Engineer: The target is a heavy-metal-associated domain-containing protein from a Saprospiraceae bacterium: MNMEIKVENIKCNGCAHSIKTGLMKIDGIKEVDVDIEHGSIRIDCMENLDRDIITSKLHSMGYPEPGKGSGLTTATSFVSCMIGRVTS

The starting minibinder is: QDEEELMEEIKANPEAREIIYDMGAAVELLQDGGKKNKRKRLRRVRKLLESGKEKAKKAKEKIKNDEKKKLLYKVLSLIIENFDQMLKSLP

Predicted starting complex, target first:
Amino acid sequence: MNMEIKVENIKCNGCAHSIKTGLMKIDGIKEVDVDIEHGSIRIDCMENLDRDIITSKLHSMGYPEPGKGSGLTTATSFVSCMIGRVTS
Amino acid sequence: QDEEELMEEIKANPEAREIIYDMGAAVELLQDGGKKNKRKRLRRVRKLLESGKEKAKKAKEKIKNDEKKKLLYKVLSLIIENFDQMLKSLP
């Protein structure tokens, strides 16, 4: 099935790399496509995969759903993006 | 070393974790749109950014010769650059 999840804090290819890498570790995810310009993530996954598992992972990486962010999630996203840049 | 391992290494390091908290507190104060005490709030933001930058420099120095932490070293360099950019953007 296909999901689309909108999040805050996606700004660069480093962010996209970190998100793709982190989400692909979740069992049942087949493909992840990150749209940097629109701040959205398209996910191809198993039919019974819980959306909350995905959004919780994204939040822990600094990519909360709109309106659920904080200074801490923003700072976490900077680190996630930097990690993505140095590992890509 | 993959991205998840590197993030966990950063979160497990007390100095690196405090750097993230300092940056987060600064960002939180910057997002506060209140007009009251704006100059006092900006002085606190600057102090937090300078504190976090100093912690990042110390953490980077401690691992500069550790071949197993080359990726962490590079991330700390980017963190320092980010603090510098945030400091330059303050009024």

Where do they meet?

Analyst: On a helical surface of the target. Binder helices 2 and 4 cover its largely nonpolar stretch from Gly71 to Val86, while helix 1 reaches its Ile83, Lys25 and Lys57. All structures and outcomes here are computed, with no experimental confirmation.

Engineer: If we make L71T, do we lose predicted affinity?

Analyst: No, predicted affinity is kept. In helix 4, leucine and threonine alike only graze the target's Val86 and Thr87, so little seems at stake. Leucine stays.

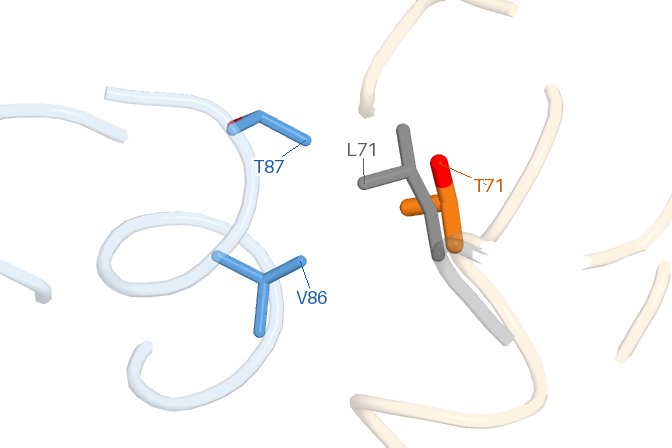
L71T beside target Val86 and Thr87, with the old side chain gray, the new one orange and target residues blue. Here and below, any dashes link polar atoms that lie close in one sampled model; the discussion ignores those that don't recur across predictions.

Engineer: Is I79M something I'd regret ordering?

Analyst: No, it improves predicted binding and becomes the best design so far. Isoleucine in helix 4 touches target Met82; methionine also reaches target Val79, and binder Val75 now meets Met82. The longer, flexible chain probably fits this nonpolar patch better.

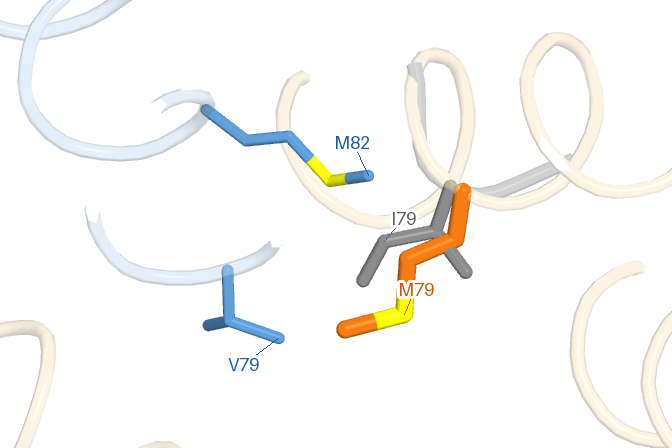
I79M with target Val79 and Met82.

Engineer: I only have budget for improvements. Does L6M/M23Q/L78Y qualify?

Analyst: It doesn't; predicted binding goes down, and the binder docks differently. Position 6 lets go of target Ile83, position 23 trades target Ala75 and Phe78 for Val79, and position 78 leaves target Met82 and Arg85 for Phe78. No single mutation can be blamed.

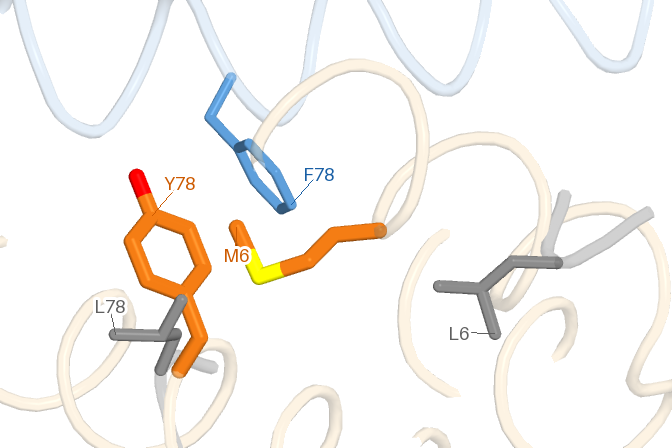
L78Y and L6M with target Phe78, the old binder laid onto the new pose.

Engineer: Will the target be bound less tightly after V27I/G34S?

Analyst: No, about equally tightly in the prediction, so neither is kept. In helix 2, isoleucine retains valine's contacts with target Gly71 and Thr74 and adds Ala75 and Phe78, without evident benefit. Binder loop position 34 makes no lasting contact either way.

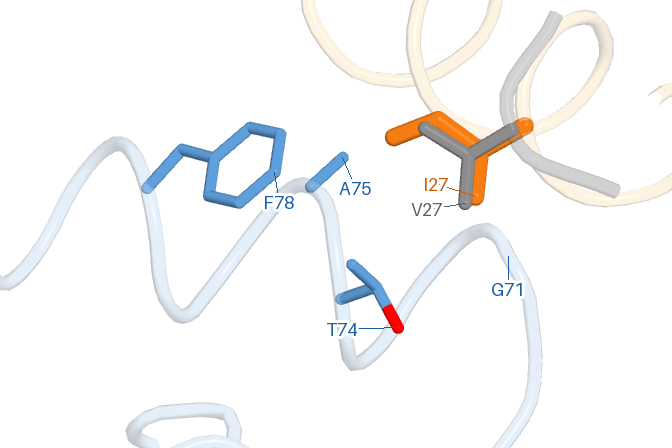
V27I with target Gly71, Thr74, Ala75 and Phe78.

Engineer: Would L71K/L78M make the binder better?

Analyst: Probably not; predicted binding looks worse. Lysine touches target Val86 as leucine does, and methionine adds Val86 to the contacts with target Met82 and Arg85. Binder Glu3 loses a hydrogen bond to target Ser18. A positive charge against nonpolar Val86 may cost something, but the mutations aren't separated.

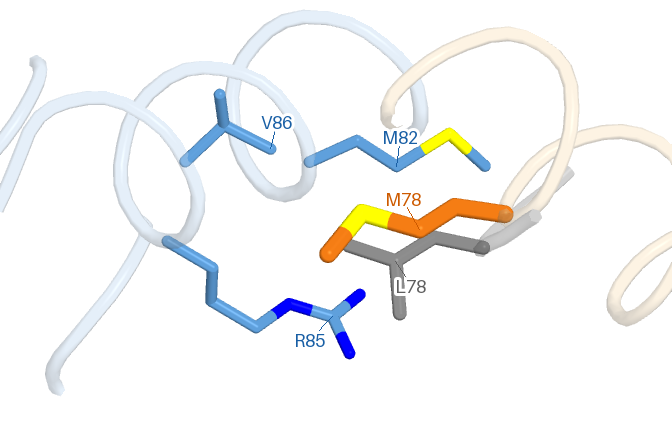
L78M with target Met82, Arg85 and Val86.

Engineer: If we make E28D, does affinity drop?

Analyst: No, predicted affinity holds, and glutamate stays. In helix 2, the shorter aspartate keeps the hydrogen bond to the backbone of target Gly71 but no longer rests against that residue. Binder Glu4 also loses its salt bridge to target Lys25. Neither loss appears to matter much.

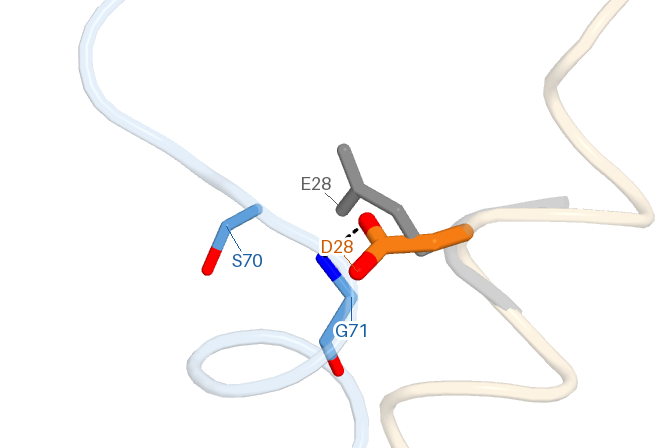
E28D with target Ser70 and Gly71.

Engineer: Would I regret ordering D2E?

Analyst: Probably; predicted binding gets worse. Aspartate, just before helix 1, forms a salt bridge with target Lys25, while glutamate finds no stable partner. Binder Glu3 also loses target Ser18, and binder Met7 loses target Val79. The charge is unchanged, so its placement seems to count.

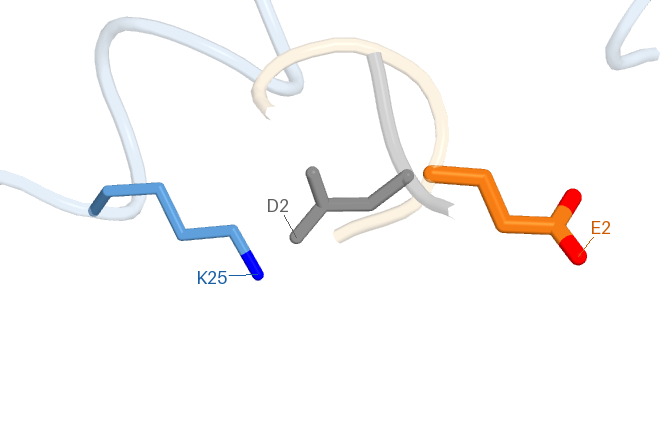
D2E with target Lys25.

Engineer: Does M23F earn a place in my budget?

Analyst: It doesn't; predicted binding goes down. Both side chains reach from helix 2 to target Ala75 and Phe78, so the contacts don't explain it. The rigid ring may fit less comfortably than flexible methionine.

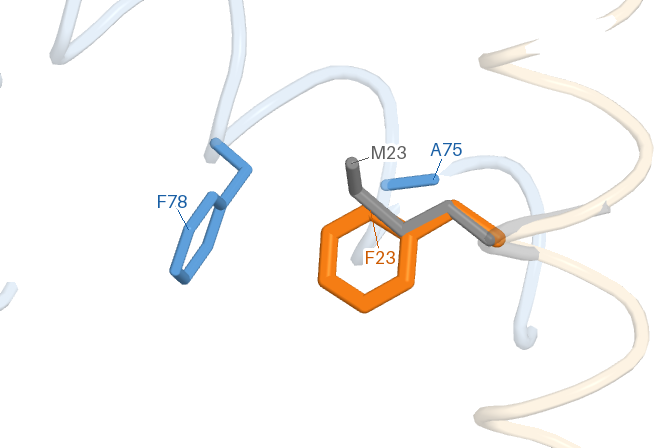
M23F with target Ala75 and Phe78.

Engineer: Will the target be held less tightly after N82L?

Analyst: Yes, far less tightly, as modelled. In helix 4, leucine keeps asparagine's contact with target Met82 and adds Phe78. But across the interface, binder Asp2, Glu3 and Met7 lose target Lys25, Ser18 and Val79, respectively. The extra local packing may unsettle how the whole binder sits.

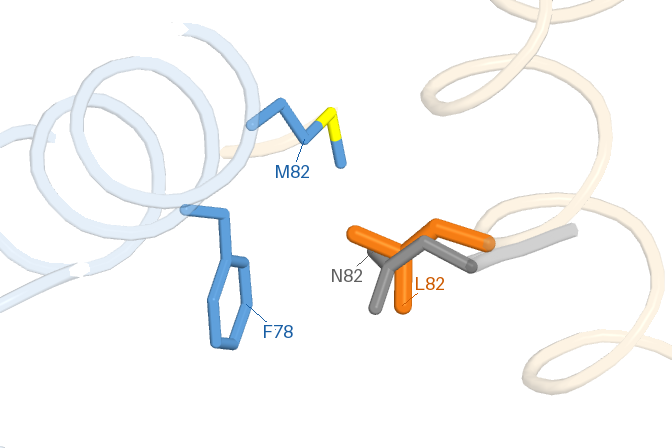
N82L with target Phe78 and Met82.

Engineer: Would E3Q/L78I improve the binder?

Analyst: Probably, yes; predicted binding rises, making this the best design so far. In helix 1, glutamate hydrogen-bonds to target His17, Ser18 and Thr87. Neutral glutamine bonds to Ser18's backbone and still lies against Ser18, Thr21 and Ile83. Isoleucine keeps leucine's partners, target Met82 and Arg85.

Binder Glu4, Met7 and Val75 lose target Lys25's salt bridge, Val79 and Ile83, respectively, so the contacts don't explain the gain. Removing a partly buried charge might help, though neither mutation is isolated.

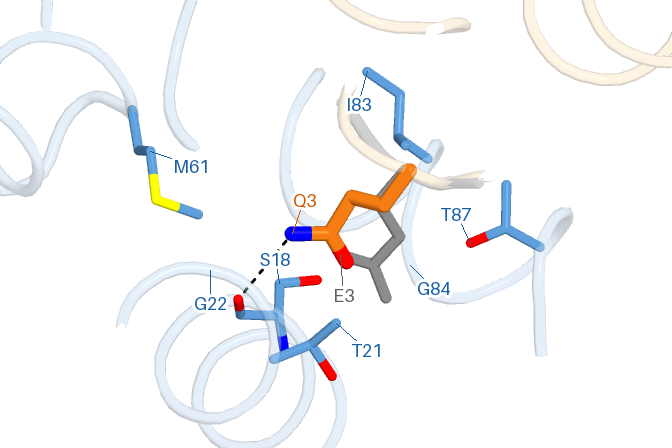
E3Q with target Ser18, Thr21, Ile83 and Thr87.

Engineer: If we make M7H/V27S, do we lose affinity?

Analyst: Yes, predicted affinity falls sharply. Histidine in helix 1 keeps target Ile83 but loses Ser80, and serine keeps target Thr74 but loses Gly71. Binder Gln31 gains a hydrogen bond to Thr74. Both mutations replace nonpolar packing residues with polar ones, which plausibly outweighs that bond.

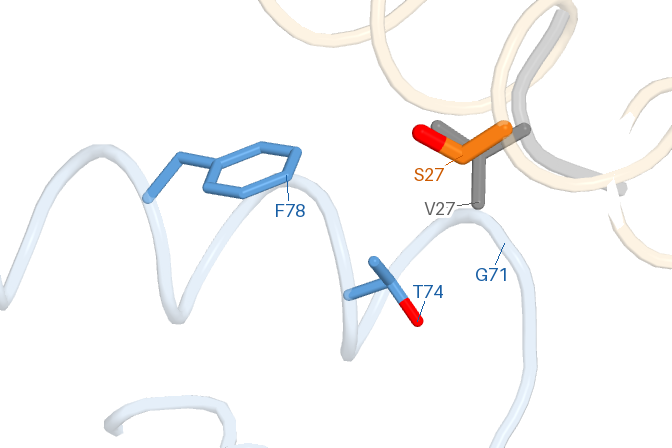
V27S with target Gly71, Thr74 and Phe78.

Engineer: Would I regret E28D on the present background?

Analyst: Not really; predicted binding is about unchanged, and it isn't kept. Aspartate again preserves the bond to target Gly71's backbone while giving up the packing, suggesting that chain length matters little here.

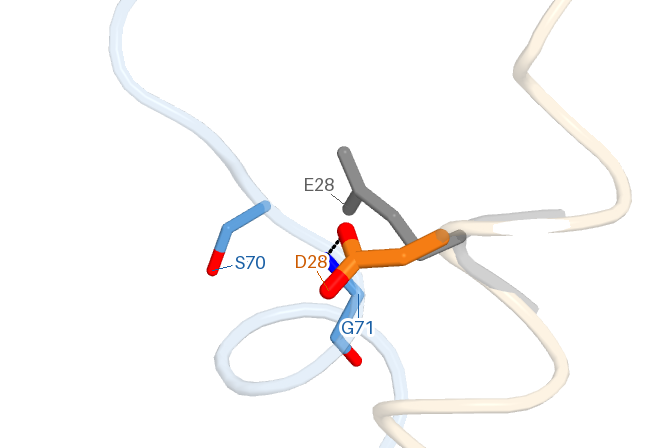
E28D with target Ser70 and Gly71.

Engineer: Does K11E/G24K qualify for the budget?

Analyst: It doesn't; predicted binding drops steeply, and the binder shifts. Lys11 in helix 1 only brushes target Ser60, whereas glutamate forms a salt bridge with target Arg85. Gly24 in helix 2 skims target Gly71, Leu72 and Ala75, whereas lysine lands on Ile83. Binder Asp2 and Glu4 lose target Lys25, and binder Met7 loses target Ser80. There may be no room for lysine in the original pose, though either mutation could contribute.

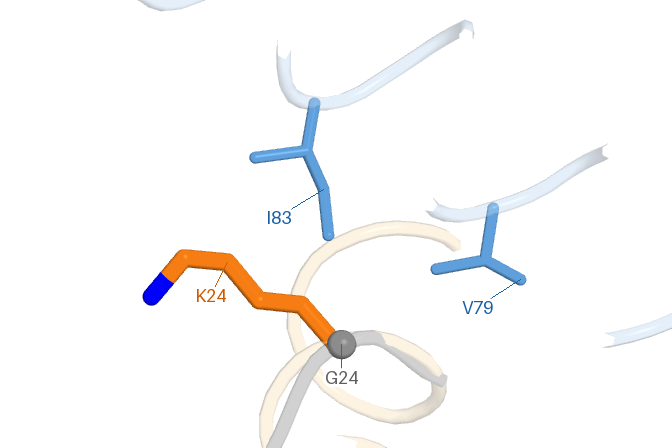
G24K with target Val79 and Ile83, the old binder laid onto the new pose.

Engineer: Will the target be bound less tightly after I20R/Q31L?

Analyst: Yes, much less tightly by prediction, with no reliable placement of the binder. In helix 2, Ile20 normally rests on target Val79, and Gln31 lies at the fringe by target Ser70, Gly71 and Thr74. Charged arginine facing Val79 is a plausible cause, but leucine's share is unknown.

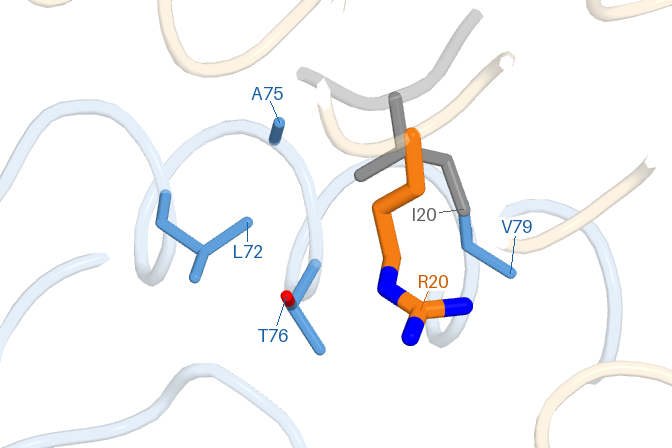
I20R with target Leu72, Ala75, Thr76 and Val79.

Engineer: Would E4I make the binder better?

Analyst: Probably not; predicted binding looks far worse. In helix 1, isoleucine still touches target Lys25 but cannot make glutamate's salt bridge to Lys57, and binder Asp2 loses its bridge to Lys25. Binder Gln3 gains a hydrogen bond to target Thr21 and contact with Thr87, and binder Val75 regains target Ile83. These apparently cannot replace the charge pairing.

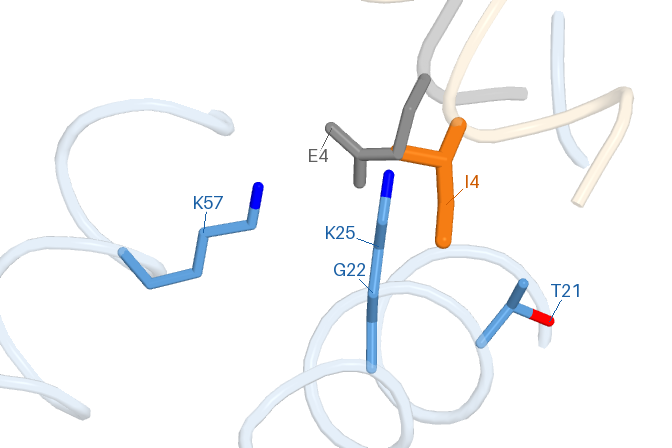
E4I with target Thr21, Gly22, Lys25 and Lys57.

Engineer: If we make E28Q/N65H/I78M, do we lose affinity?

Analyst: No, we gain predicted affinity, and this becomes the best design so far. Glutamine keeps glutamate's hydrogen bond and packing at target Gly71, methionine keeps isoleucine's contacts with target Met82 and Arg85, and loop position 65 stays clear of the target. Binder Gln31 gains a hydrogen bond to target Thr74, while binder Val75 loses target Val86.

The credit can't be divided. Met78 also appears in the less favorable L71K/L78M, so either Lys71 is the liability there or methionine's effect depends on context.

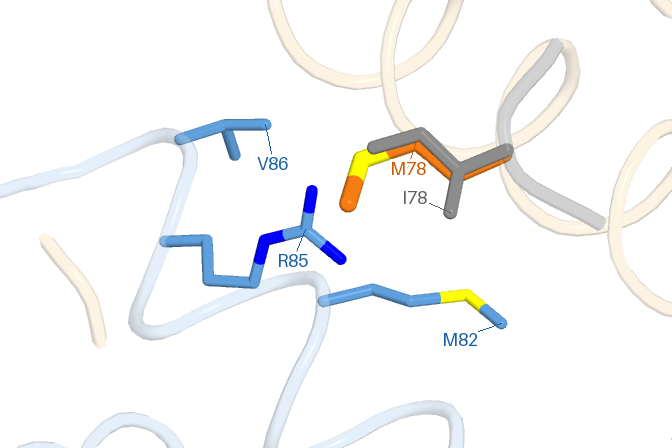
I78M with target Met82, Arg85 and Val86.

Engineer: Is M7Y/G24V/M78R an order I'd regret?

Analyst: Probably; predicted binding gets far worse, and no trustworthy pose emerges. Binder Met7 normally nestles against target Met61, Ser80 and Ile83, where tyrosine may be too bulky. Valine could crowd the close approach that Gly24 allows, and arginine would put a positive charge beside target Arg85. Any of these could contribute.

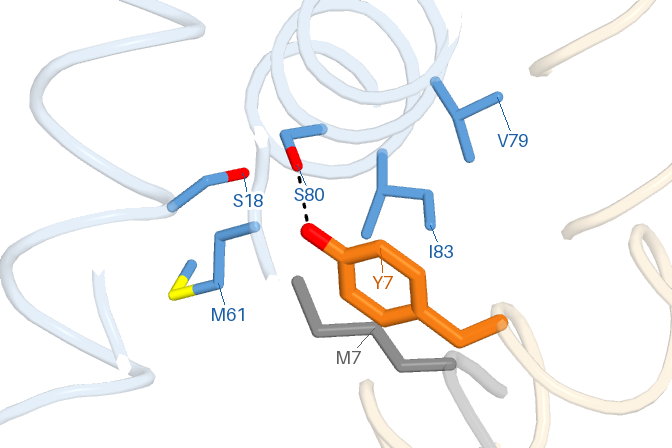
M7Y with target Ser18, Met61, Val79, Ser80 and Ile83.

Engineer: Which design comes out best overall?

Analyst: The one carrying E3Q/E28Q/N65H/L78M/I79M. Its predicted binding is far better than the start's, and its modelled interface is confident: QDQEELMEEIKANPEAREIIYDMGAAVQLLQDGGKKNKRKRLRRVRKLLESGKEKAKKAKEKIKHDEKKKLLYKVLSMMIENFDQMLKSLP

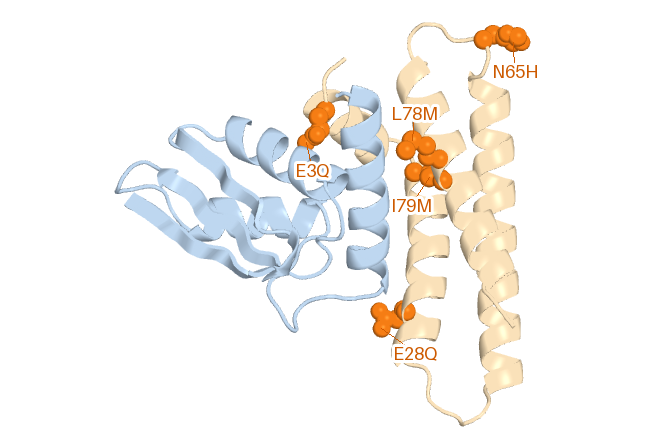
The final complex, with the target pale blue, the binder pale orange and side chains that differ from the start as orange spheres.

Engineer: So what does this target want from a binder?

Analyst: The predictions favor nonpolar packing along its Ala75 to Val86 stretch. Binder Met79, against target Val79 and Met82, is the clearest individual gain. Around it, the favored design has Leu6, Met7 and Ile10 on target Ile83, Ile20 on target Val79, Met23 on target Ala75 and Phe78, and an aliphatic residue at 78 on target Met82 and Arg85. Binder Val27 covers target Gly71 and Thr74.

At the edges, they favor binder Asp2 and Glu4 facing target Lys25 and Lys57. Glutamines at binder positions 3, 28 and 31 hydrogen-bond to target Ser18, Gly71 and Thr74, though their individual value is unresolved.

They disfavor lengthening binder Asp2, making Glu4 nonpolar, phenylalanine at 23 and leucine in place of Asn82. Less certainly, since these come in combinations, they argue against enlarging binder Gly24 or putting rings, charges or polar groups at the nonpolar packing positions.